A binder for this site on the gene transfer agent protein of Rhodobacterales has to suit two kinds of surface at once. The target's helices present leucine, isoleucine, valine and alanine side chains, which call for a close nonpolar fit. Beside them runs a loop of glycine, asparagine and glutamine, whose amide groups need hydrogen-bond partners once they are shielded from water.

Target sequence: MISSVSVTVGKKTHKLKCSTLAMADLEEARGENFDVILNQLIVGNQGVKAIIAAWAALLNDGKGVPTEDAAAVLDDLGGYAVAAPYLAQALNKAFPMLQLKTDADDGEDESAEGGDDEGNEVPPVE

Starting antibody Fv: VH: EVQLVQSGAEVKKPGSSVKVSCKASGGTSRNYYISWVRQAPGQGLEWMGGILRIFGMINYAQKFQGRVTITADESTSTAYMELSSLRSEDTAVYYCARRELFGIGAAIWGQGTLVTVSS VL: NFMLTQPHSVSESPGKTVTISCTRSSGDIGSNFVYWYQQRPGSAPTTVIYRDTERASGVPDRFSGSIDSSSNSASLTISGLKTEDEADYYCQSSDGSSNNEVFGGGTKLTVL

Folding the sequences together gives this model.
């Protein structure tokens, strides 16, 4: 089971999940395979529109939101650069082999409590 | 805090190959994406290719397609660039560079490796 | 497949402001992040700006990056010029669809 990342801004809590549906929706929105989209995001070869599209697909617990709403969430967080650690956390939960570095304190992420332990297997990176 | 240390300068004859190494040391970050860039004397920076090891994705600049091979060894945190069929025009400083996740941090550059191709 | 065009050289006096342009020949400049590198003679490049506008750690706040959609260009602006700013400056972006990285031709900044 892929775990969510909780992101709280004021009194609102948003849930990010790189669900199977989010991956499919992002592929449709970008016209490209998810592996390519993820590669481009990770290496920093994409721009702001691609970041907004990724958030739009992952928000609402992986069910997605309109891009305008995703952009608003990013603005509320202080911009896409400030928000990037949350995206990294969500990707790590779906793809544990990535082990993407985050600056966010894991203790601030309440989504991991309450029995949200997953049996996700972490394949060795070789 | 992370540093990229490249192999030493090399003198090569035309028609031979060169393999330059780029080892990450210091700090806690893993190499996510290693890019190879060269600079001929008095010239600008020219991208040769890059590797995102985790997905096995390797991209080569079209100019170098067929002559360049980029590889990585995670166990030693080392990336390699091999350029074959060397010509005098390949005389340059060869750099590796590493970028942070999502481009959220500065690229870190190796010190450069001078390859001189003399006939 | 596109090019990034920079002026070959720019010069300005200490204390003044200079802007180095980076114009994209095709496709939208805003579609892919722009990076700026500084290279002093005999040295490896170092990052000044990443992701269009973000300063690398240790870079003074007199360095700034910007994007101008109307001219399809990025700019590096250096205010309060110091003699230590004399260097070559490169912009870099990528072709998102082909995964190619593209460097500008470089700009030699002279501080007179």
């Amino acid at each position: 089971m892929i775990s969510s990342v909780s992101v709280t801004v004021g009194k609102k809590t948003h849930k990010l999940k790189c669900s199977t549906l989010a991956m499919a929706d992002l592929e449709e929105a970008r016209g490209e395979n998810f592996d390519v989209i993820l590669n481009q995001l990770i290496v920093g070869n994409q721009g702001v529109k691609a970041i907004i599209a990724a958030w739009a697909a992952l928000l609402n617990d992986g069910k997605g939101v309109p891009t305008e709403d995703a952009a608003a969430v990013l603005d509320d967080l202080g911009g896409y650069a400030v928000a990037a650690p949350y995206l990294a956390q969500a990707l790590n939960k779906a793809f544990p082999m990535l082990q993407l570095k985050t600056d966010a304190d894991d203790g601030e992420d309440e989504s991991a409590e309450g029995g949200d332990d997953e049996g996700n297997e972490v394949p060795p990176v070789e | 805090e992370v540093q990229l240390v490249q192999s030493g300068a090399e003198v090569k004859k035309p028609g031979s190959s060169v393999k330059v190494s780029c080892k990450a040391s210091g700090g806690t970050s893993r190499n996510y994406y290693i890019s190879w860039v060269r600079q001929a004397p008095g010239q600008g920076l020219e991208w040769m290719g890059g590797i995102l090891r985790i997905f096995g994705m390797i991209n080569y600049a079209q100019k170098f397609q067929g002559r360049v091979t980029i590889t990585a060894d995670e166990s030693t945190s080392t990336a390699y660039m091999e350029l074959s069929s060397l010509r005098s025009e390949d005389t340059a400083v060869y750099y590796c560079a590493r970028r942070e996740l999502f481009g959220i941090g500065a690229a870190i550059w190796g010190q450069g490796t001078l390859v001189t191709v003399s006939s | 497949n596109f090019m990034l065009t920079q002026p070959h050289s720019v010069s300005e006096s200490p204390g003044k402001t200079v802007t180095i342009s980076c114009t994209r020949s095709s496709g939208d400049i805003g579609s892919n992040f722009v990076y700026w590198y500084q290279q002093r003679p005999g040295s490896a490049p170092t990052t000044v700006i990443y992701r269009d506008t973000e300063r690398a750690s240790g870079v003074p706040d007199r360095f700034s990056g910007s994007i101008d959609s109307s001219s399809n260009s990025a700019s590096l602006t250096i205010s309060g010029l110091k003699t230590e700013d004399e260097a070559d400056y490169y912009c870099q972006s990528s072709d998102g669809s082909s995964n190619n990285e593209v460097f500008g031709g470089g700009t030699k900044l002279t501080v007179l």

All structures and binding effects described here are predicted by computation, and none is measured. Numbering is sequential along each chain. Antibody residues are marked VH or VL, and unmarked residues belong to the target. Each candidate is made from, and compared with, the best design so far, called the incumbent.

## Candidate 1: VH Ser29Gln and Ile104Lys

VH Ser29, in CDR-H1, has no lasting contact with the target, while VH Ile104, in CDR-H3, rests against Ala84. With both swaps, the modelled interaction is about as strong as before, and the starting design stays.

VH Gln29 also finds no partner. The pose shifts, and VH Lys104 forms a salt bridge with Asp103, perhaps offsetting the lost nonpolar contact.

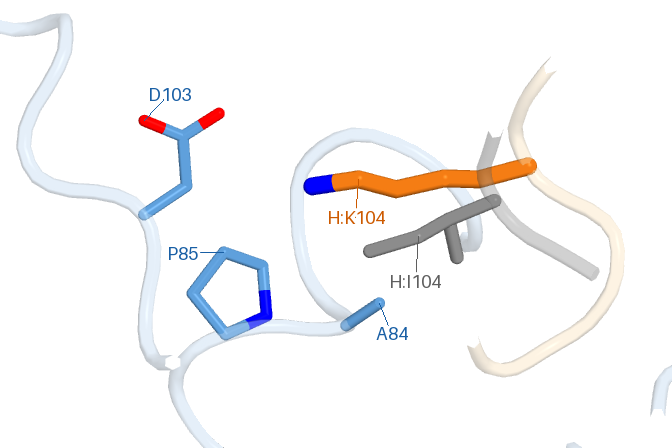
VH Ile104Lys, with the old side chain gray, the new one orange, and target Ala84, Pro85 and Asp103 blue. Here and below, any dashes link polar atoms that lie close in one sampled model; the text goes by what most predictions agree on, which may be fewer bonds.

## Candidate 2: VH Phe102Val

VH Phe102, in CDR-H3, sits among Leu41, Ile42, Leu87, Ala88 and Leu91, and its backbone hydrogen-bonds to that of Ile42. Valine weakens the modelled interaction and is dropped.

The candidate cannot be placed reliably, so its contacts are unknown. Valine is probably too short to fill this hydrophobic pocket.

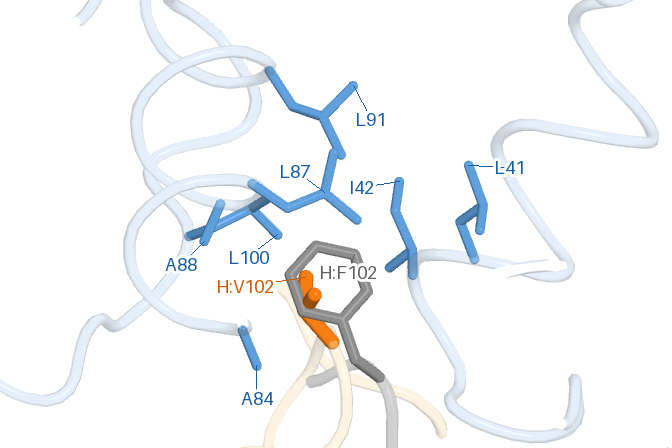
VH Phe102Val among target residues including Leu41, Ile42, Leu87, Ala88 and Leu91.

## Candidate 3: VL Phe33Leu

In CDR-L1, VL Phe33 lies against Gln46, Gly47, Ile51 and Tyr80. The modelled interaction gets weaker with leucine, so phenylalanine stays.

Again no trustworthy structure emerges. A flat ring may cover the glycine backbone and nearby tyrosine in a way that a branched side chain cannot.

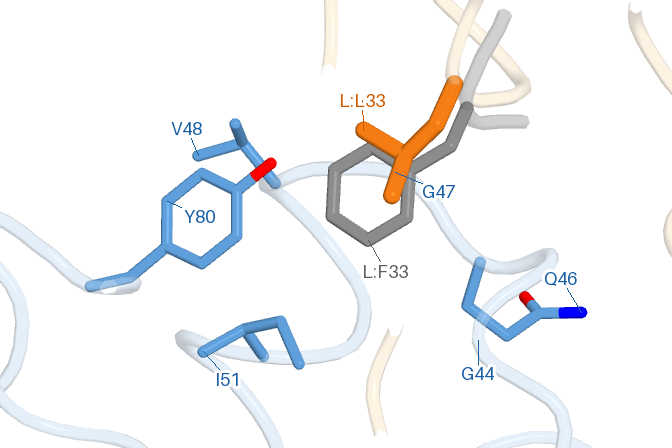
VL Phe33Leu with target residues including Gln46, Gly47, Ile51 and Tyr80.

## Candidate 4: VL Asn32Asp and Glu101Met

VL Asn32, in CDR-L1, hydrogen-bonds to the backbone of Asn45, a residue that VL Glu101 in CDR-L3 only grazes. The pair gives a weaker modelled interaction and is set aside.

The binding geometry is uncertain, and neither swap can be blamed alone. One possibility is that aspartate, lacking asparagine's hydrogen-bond donor, cannot satisfy the target backbone.

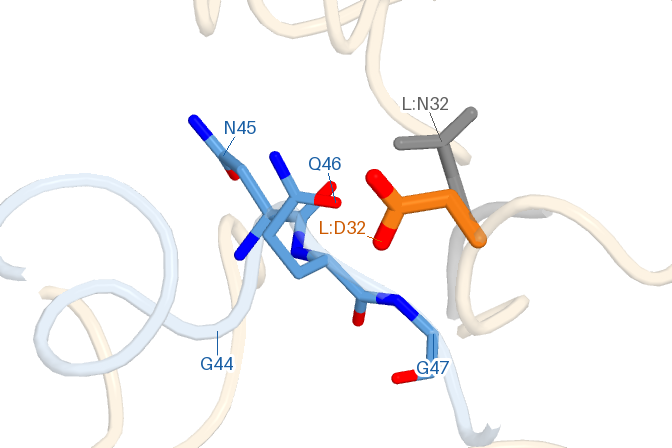
VL Asn32Asp, laid onto the incumbent's pose, with target Gly44, Asn45, Gln46 and Gly47.

## Candidate 5: VH Thr28Glu and Gly103Trp

VH Thr28, in CDR-H1, has no stable target partner, and VH Gly103, in CDR-H3, just brushes Ile42, Val43 and Gly44. The modelled interaction hardly changes, leaving the incumbent in place.

VH Trp103 leans on Leu41 and Gly44, and VH Glu28 skims Lys101. There is apparently room for a large ring, but added contact need not bring a net gain.

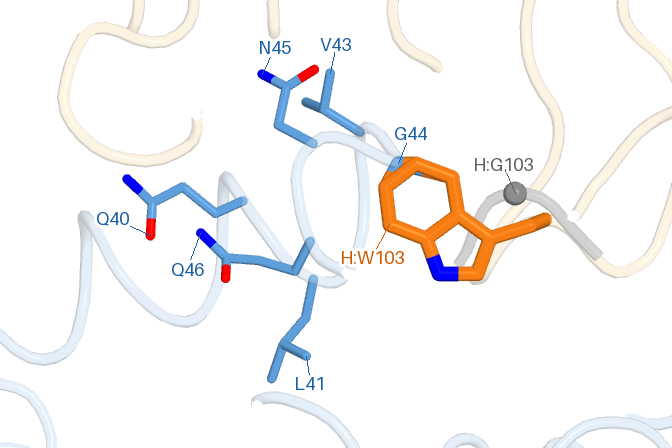
VH Gly103Trp beside target residues including Leu41, Val43 and Gly44.

## Candidate 6: VH Phe55Leu

VH Phe55, in CDR-H2, contacts Leu38 and Leu98. With leucine here, the modelled interaction gets much stronger, and this candidate becomes the incumbent.

VH Leu55 settles against Asn39 and Ile42 instead. Elsewhere, VH Asn31 gains a hydrogen bond to the Gln99 backbone, VH Phe102 reaches Leu100, and VH Met57 meets Val43 as VH Leu52 leaves it. The smaller hydrophobic side chain probably fits the helix better, letting neighboring loops seat more closely.

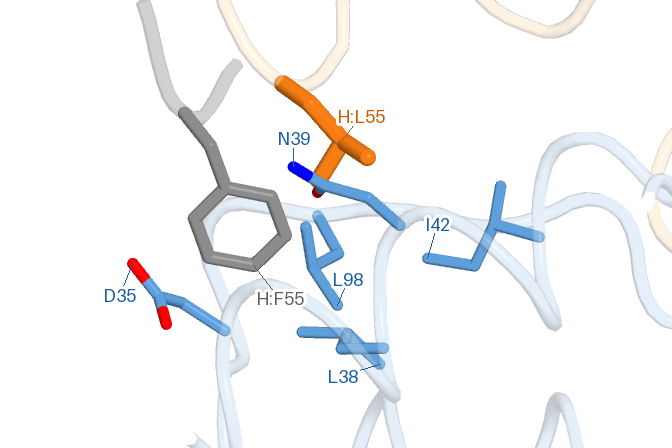
VH Phe55Leu with target Asp35, Leu38, Asn39, Ile42 and Leu98.

## Candidate 7: VH Gly103Arg and VL Asn32Ser

VH Gly103 lightly touches Val43 and Gly44, while VL Asn32 bonds to the Asn45 backbone. Together these swaps weaken the modelled interaction, and neither is kept.

In a shifted pose, VH Arg103 lies along Gly44 and hydrogen-bonds to Asn45, but VH Arg99 loses its own bond to Asn45. VL Ser32 only skims the loop. Serine may be too short to replace asparagine, although the new arginine could also be responsible.

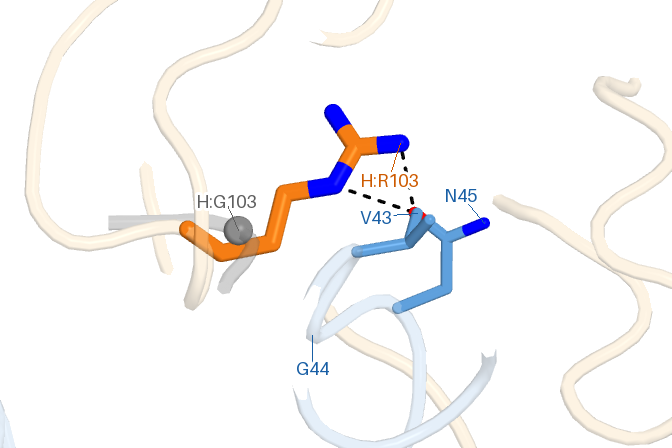
VH Gly103Arg with target Val43, Gly44 and Asn45.

## Candidate 8: VH Ile54Leu

VH Ile54, in CDR-H2, nestles against Leu98 and Leu100 in the incumbent. The modelled interaction comes out weaker with its isomer, so isoleucine remains.

VH Leu54 keeps only Leu98, the pose moves, and VH Asn31 loses its bond to Gln99. Size and hydrophobicity are preserved, which suggests that the position of the branch matters.

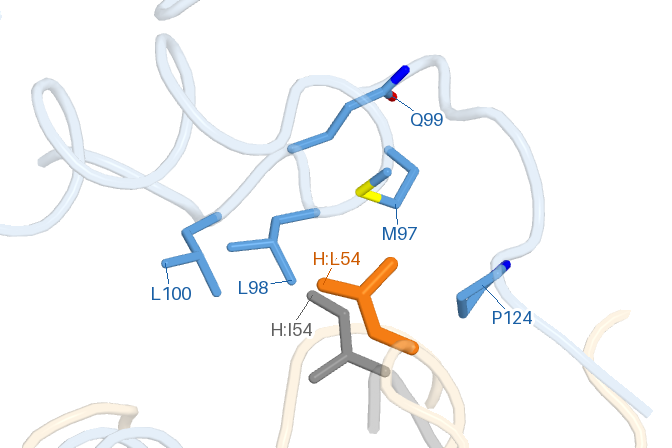
VH Ile54Leu near target residues including Met97, Leu98, Gln99 and Leu100.

## Candidate 9: VH Gly105Thr

VH Gly105, in CDR-H3, makes no persistent target contact. Threonine leaves the modelled interaction essentially level and is not carried forward.

The new side chain does not engage the target either. As the pose adjusts, VH Leu101 gains contact with Leu100 and VH Asn31 loses its bond to Gln99, changes that may cancel.

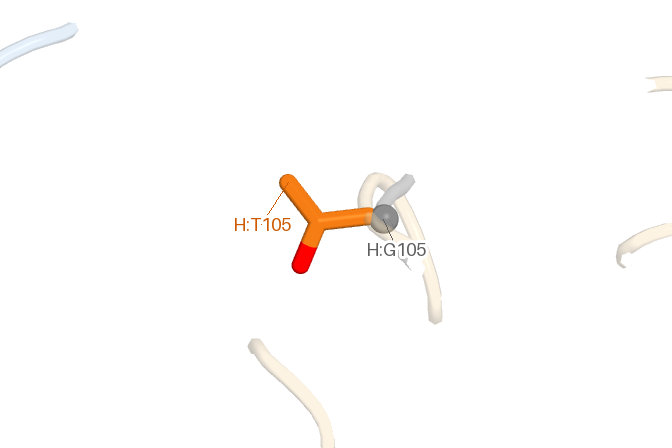
VH Gly105Thr, with the old binder laid onto the new pose and no target residue close enough to draw.

## Candidate 10: VL Ser97Arg

VL Ser97, in CDR-L3, makes glancing contact with Glu32, Val36 and Gln40. The swap brings no clear change in the modelled interaction, and the incumbent holds.

VL Arg97 forms a salt bridge with target Glu32, but among other changes, VH Asn31 and VL Asn32 lose their bonds to the target backbone. A peripheral charge pair may earn little because water already solvates both partners well.

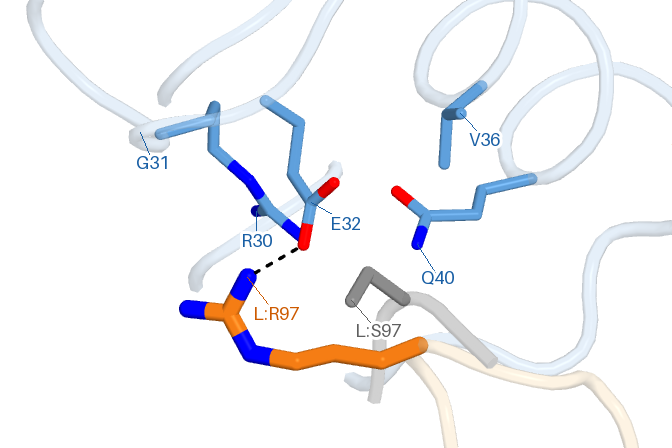
VL Ser97Arg with target residues including Glu32, Val36 and Gln40.

## Candidate 11: VL Ser31Gly

VL Ser31, in CDR-L1, shares a backbone-to-backbone hydrogen bond with Gly47. Without the side chain, the modelled interaction is much the same, and the swap is not adopted.

VL Gly31 keeps that bond while some other contacts rearrange. This position seems to work through its main chain.

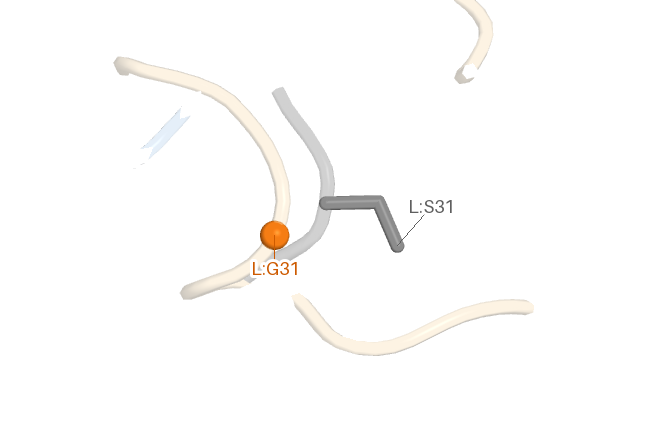
VL Ser31Gly, with no target residue near enough to be drawn.

## Candidate 12: VL Asn32Tyr

Here VL Asn32, the partner of the Asn45 backbone, changes alone. The result is a weaker modelled interaction, so asparagine is retained.

VL Tyr32 rests on Gln46 in an altered pose. The original hydrogen bond is gone, as is the one from VL Ser94 to the same backbone. A need for a compact amide would explain this result and also fit the aspartate and serine candidates.

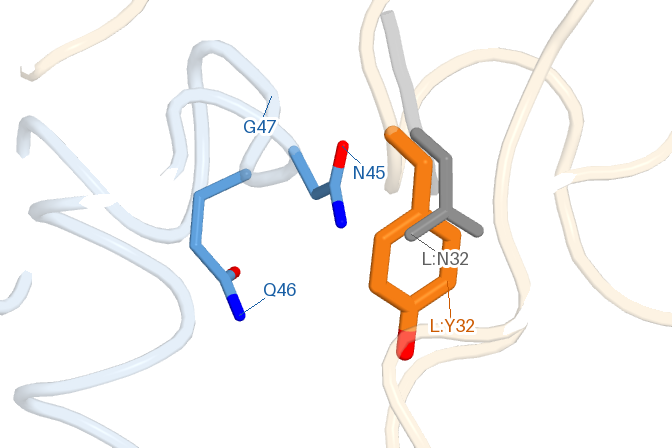
VL Asn32Tyr with target Asn45, Gln46 and Gly47.

## Candidate 13: VH Phe102Ile

In the incumbent, VH Phe102 is surrounded by Leu41, Ile42, Tyr80, Ala84, Leu87, Ala88, Leu91 and Leu100. The modelled interaction weakens with isoleucine, and the ring stays.

VH Ile102 preserves the backbone bond to Ile42, but the pose shifts and its side chain reaches only Leu87 and Ala88. As with valine, a smaller, branched residue appears to underfill the pocket.

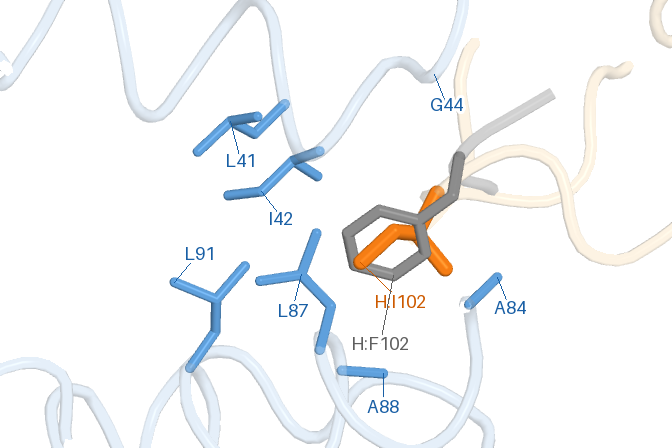
VH Phe102Ile among target residues including Leu41, Ile42, Leu87, Ala88 and Leu91.

## Candidate 14: VH Met57Thr

VH Met57, in CDR-H2, lies across Asn39 and Val43. Threonine makes the modelled interaction stronger and joins VH Leu55 in a new incumbent.

VH Thr57 gives up Val43 but stays against Asn39 and hydrogen-bonds to it. VL Asn99 also gains a bond to Asn39, and the VH Phe102 backbone gains one to Tyr80. A short side chain with a hydroxyl plausibly suits this polar spot on the helix better than methionine does.

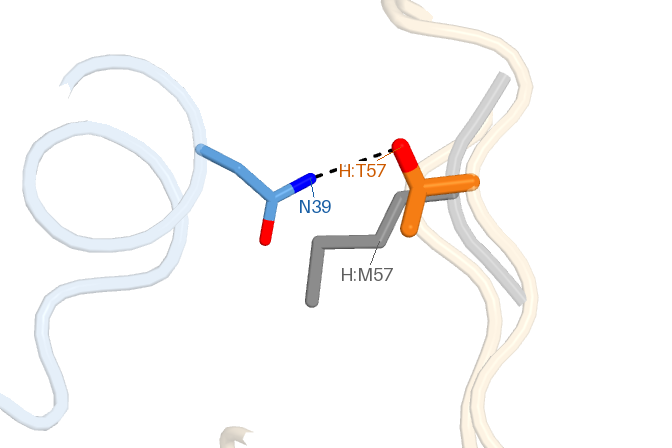
VH Met57Thr beside target Asn39, with the old binder laid onto the new pose.

## Candidate 15: VH Leu52His and Glu100His

VH Leu52, in CDR-H2, now covers Ile42 and Val43, while VH Glu100, in CDR-H3, is in faint contact with Val43 and Asp105. The modelled interaction gets much weaker, and both swaps are discarded.

VH His52 retains only Ile42. VH His100 meets Thr102 and hydrogen-bonds to Asp103, while the pose shifts and VH Ile54 loses Leu100. Putting a polar ring on a hydrophobic patch may be costly, but the effects of the two histidines cannot be separated.

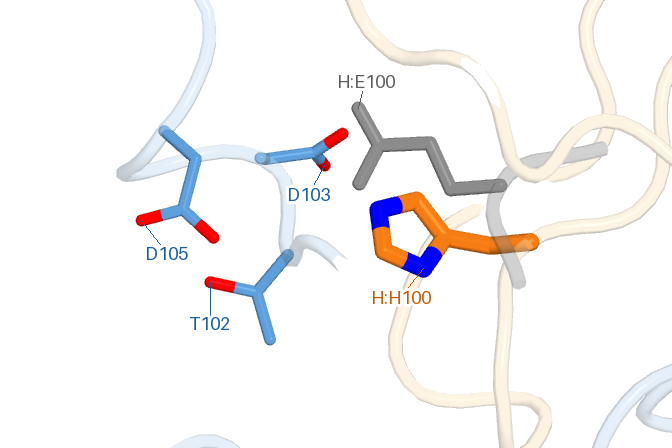
VH Glu100His with target Thr102, Asp103 and Asp105.

## Candidate 16: VH Ser29Ile and Tyr32His

Both positions are in CDR-H1, where VH Ser29 has no regular target contact and VH Tyr32 only grazes Lys101. The modelled interaction strengthens, and this candidate takes over as incumbent.

Neither new residue holds on to the target. Elsewhere, VH Phe102 gains a backbone bond with Leu41 and VH Ile104 reaches Ala81, yet VH Arg99 loses its bond to Asn45 and VH Glu100 approaches the like-charged Asp103. These contacts do not explain the gain, and neither swap can take sole credit.

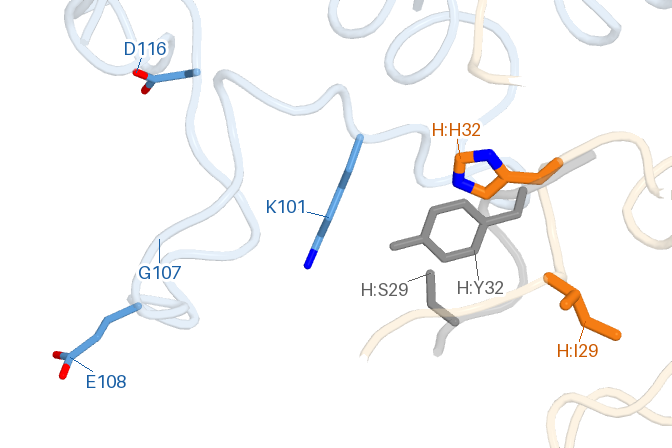
VH Tyr32His and Ser29Ile with target Lys101, Gly107, Glu108 and Asp116.

## The resulting design

Candidate 16 is the best overall, carrying VH Ser29Ile, Tyr32His, Phe55Leu and Met57Thr with an unchanged VL. Its interface is confidently predicted, and its modelled interaction is much stronger than that of the starting design.

Final sequence: VH: EVQLVQSGAEVKKPGSSVKVSCKASGGTIRNHYISWVRQAPGQGLEWMGGILRILGTINYAQKFQGRVTITADESTSTAYMELSSLRSEDTAVYYCARRELFGIGAAIWGQGTLVTVSS VL: NFMLTQPHSVSESPGKTVTISCTRSSGDIGSNFVYWYQQRPGSAPTTVIYRDTERASGVPDRFSGSIDSSSNSASLTISGLKTEDEADYYCQSSDGSSNNEVFGGGTKLTVL

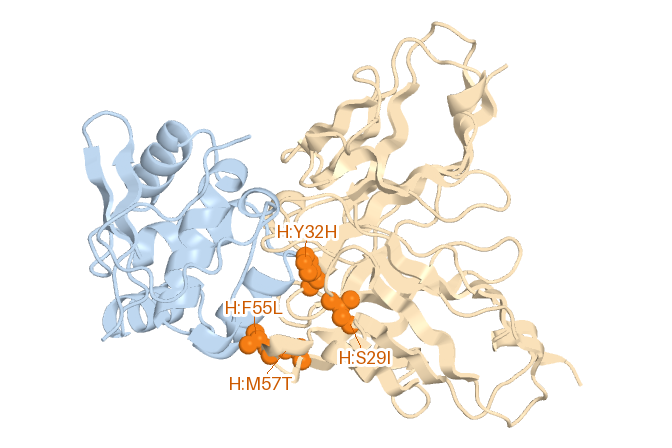
The whole final complex, with the target pale blue, the binder pale orange, and side chains that differ from the start as orange spheres.

## What this target wants

On the nonpolar surface, the predictions favor specific shapes: phenylalanine at VH 102 in the pocket lined by Leu41, Leu87, Ala88 and Leu91, isoleucine at VH 54 against Leu98, and leucine over phenylalanine at VH 55 beside Ile42. Leucine at VH 52 also looks worth keeping, though it changes only as part of a pair.

On the polar surface, they favor compact hydrogen-bonding side chains, with threonine at VH 57 for Asn39 and asparagine at VL 32 for the Asn45 backbone. Next to these, phenylalanine at VL 33 spans the target loop and Tyr80. VH Ile29 and VH His32 are favored together, possibly through an indirect effect on loop shape.

The predictions argue against smaller aliphatic residues at VH 102 or VL 33, against replacing the amide at VL 32, and against paired histidines at VH 52 and VH 100. Candidates with a new peripheral salt bridge show no predicted gain, so a close fit to the helices and well-placed hydrogen bonds appear to matter more here than added charge.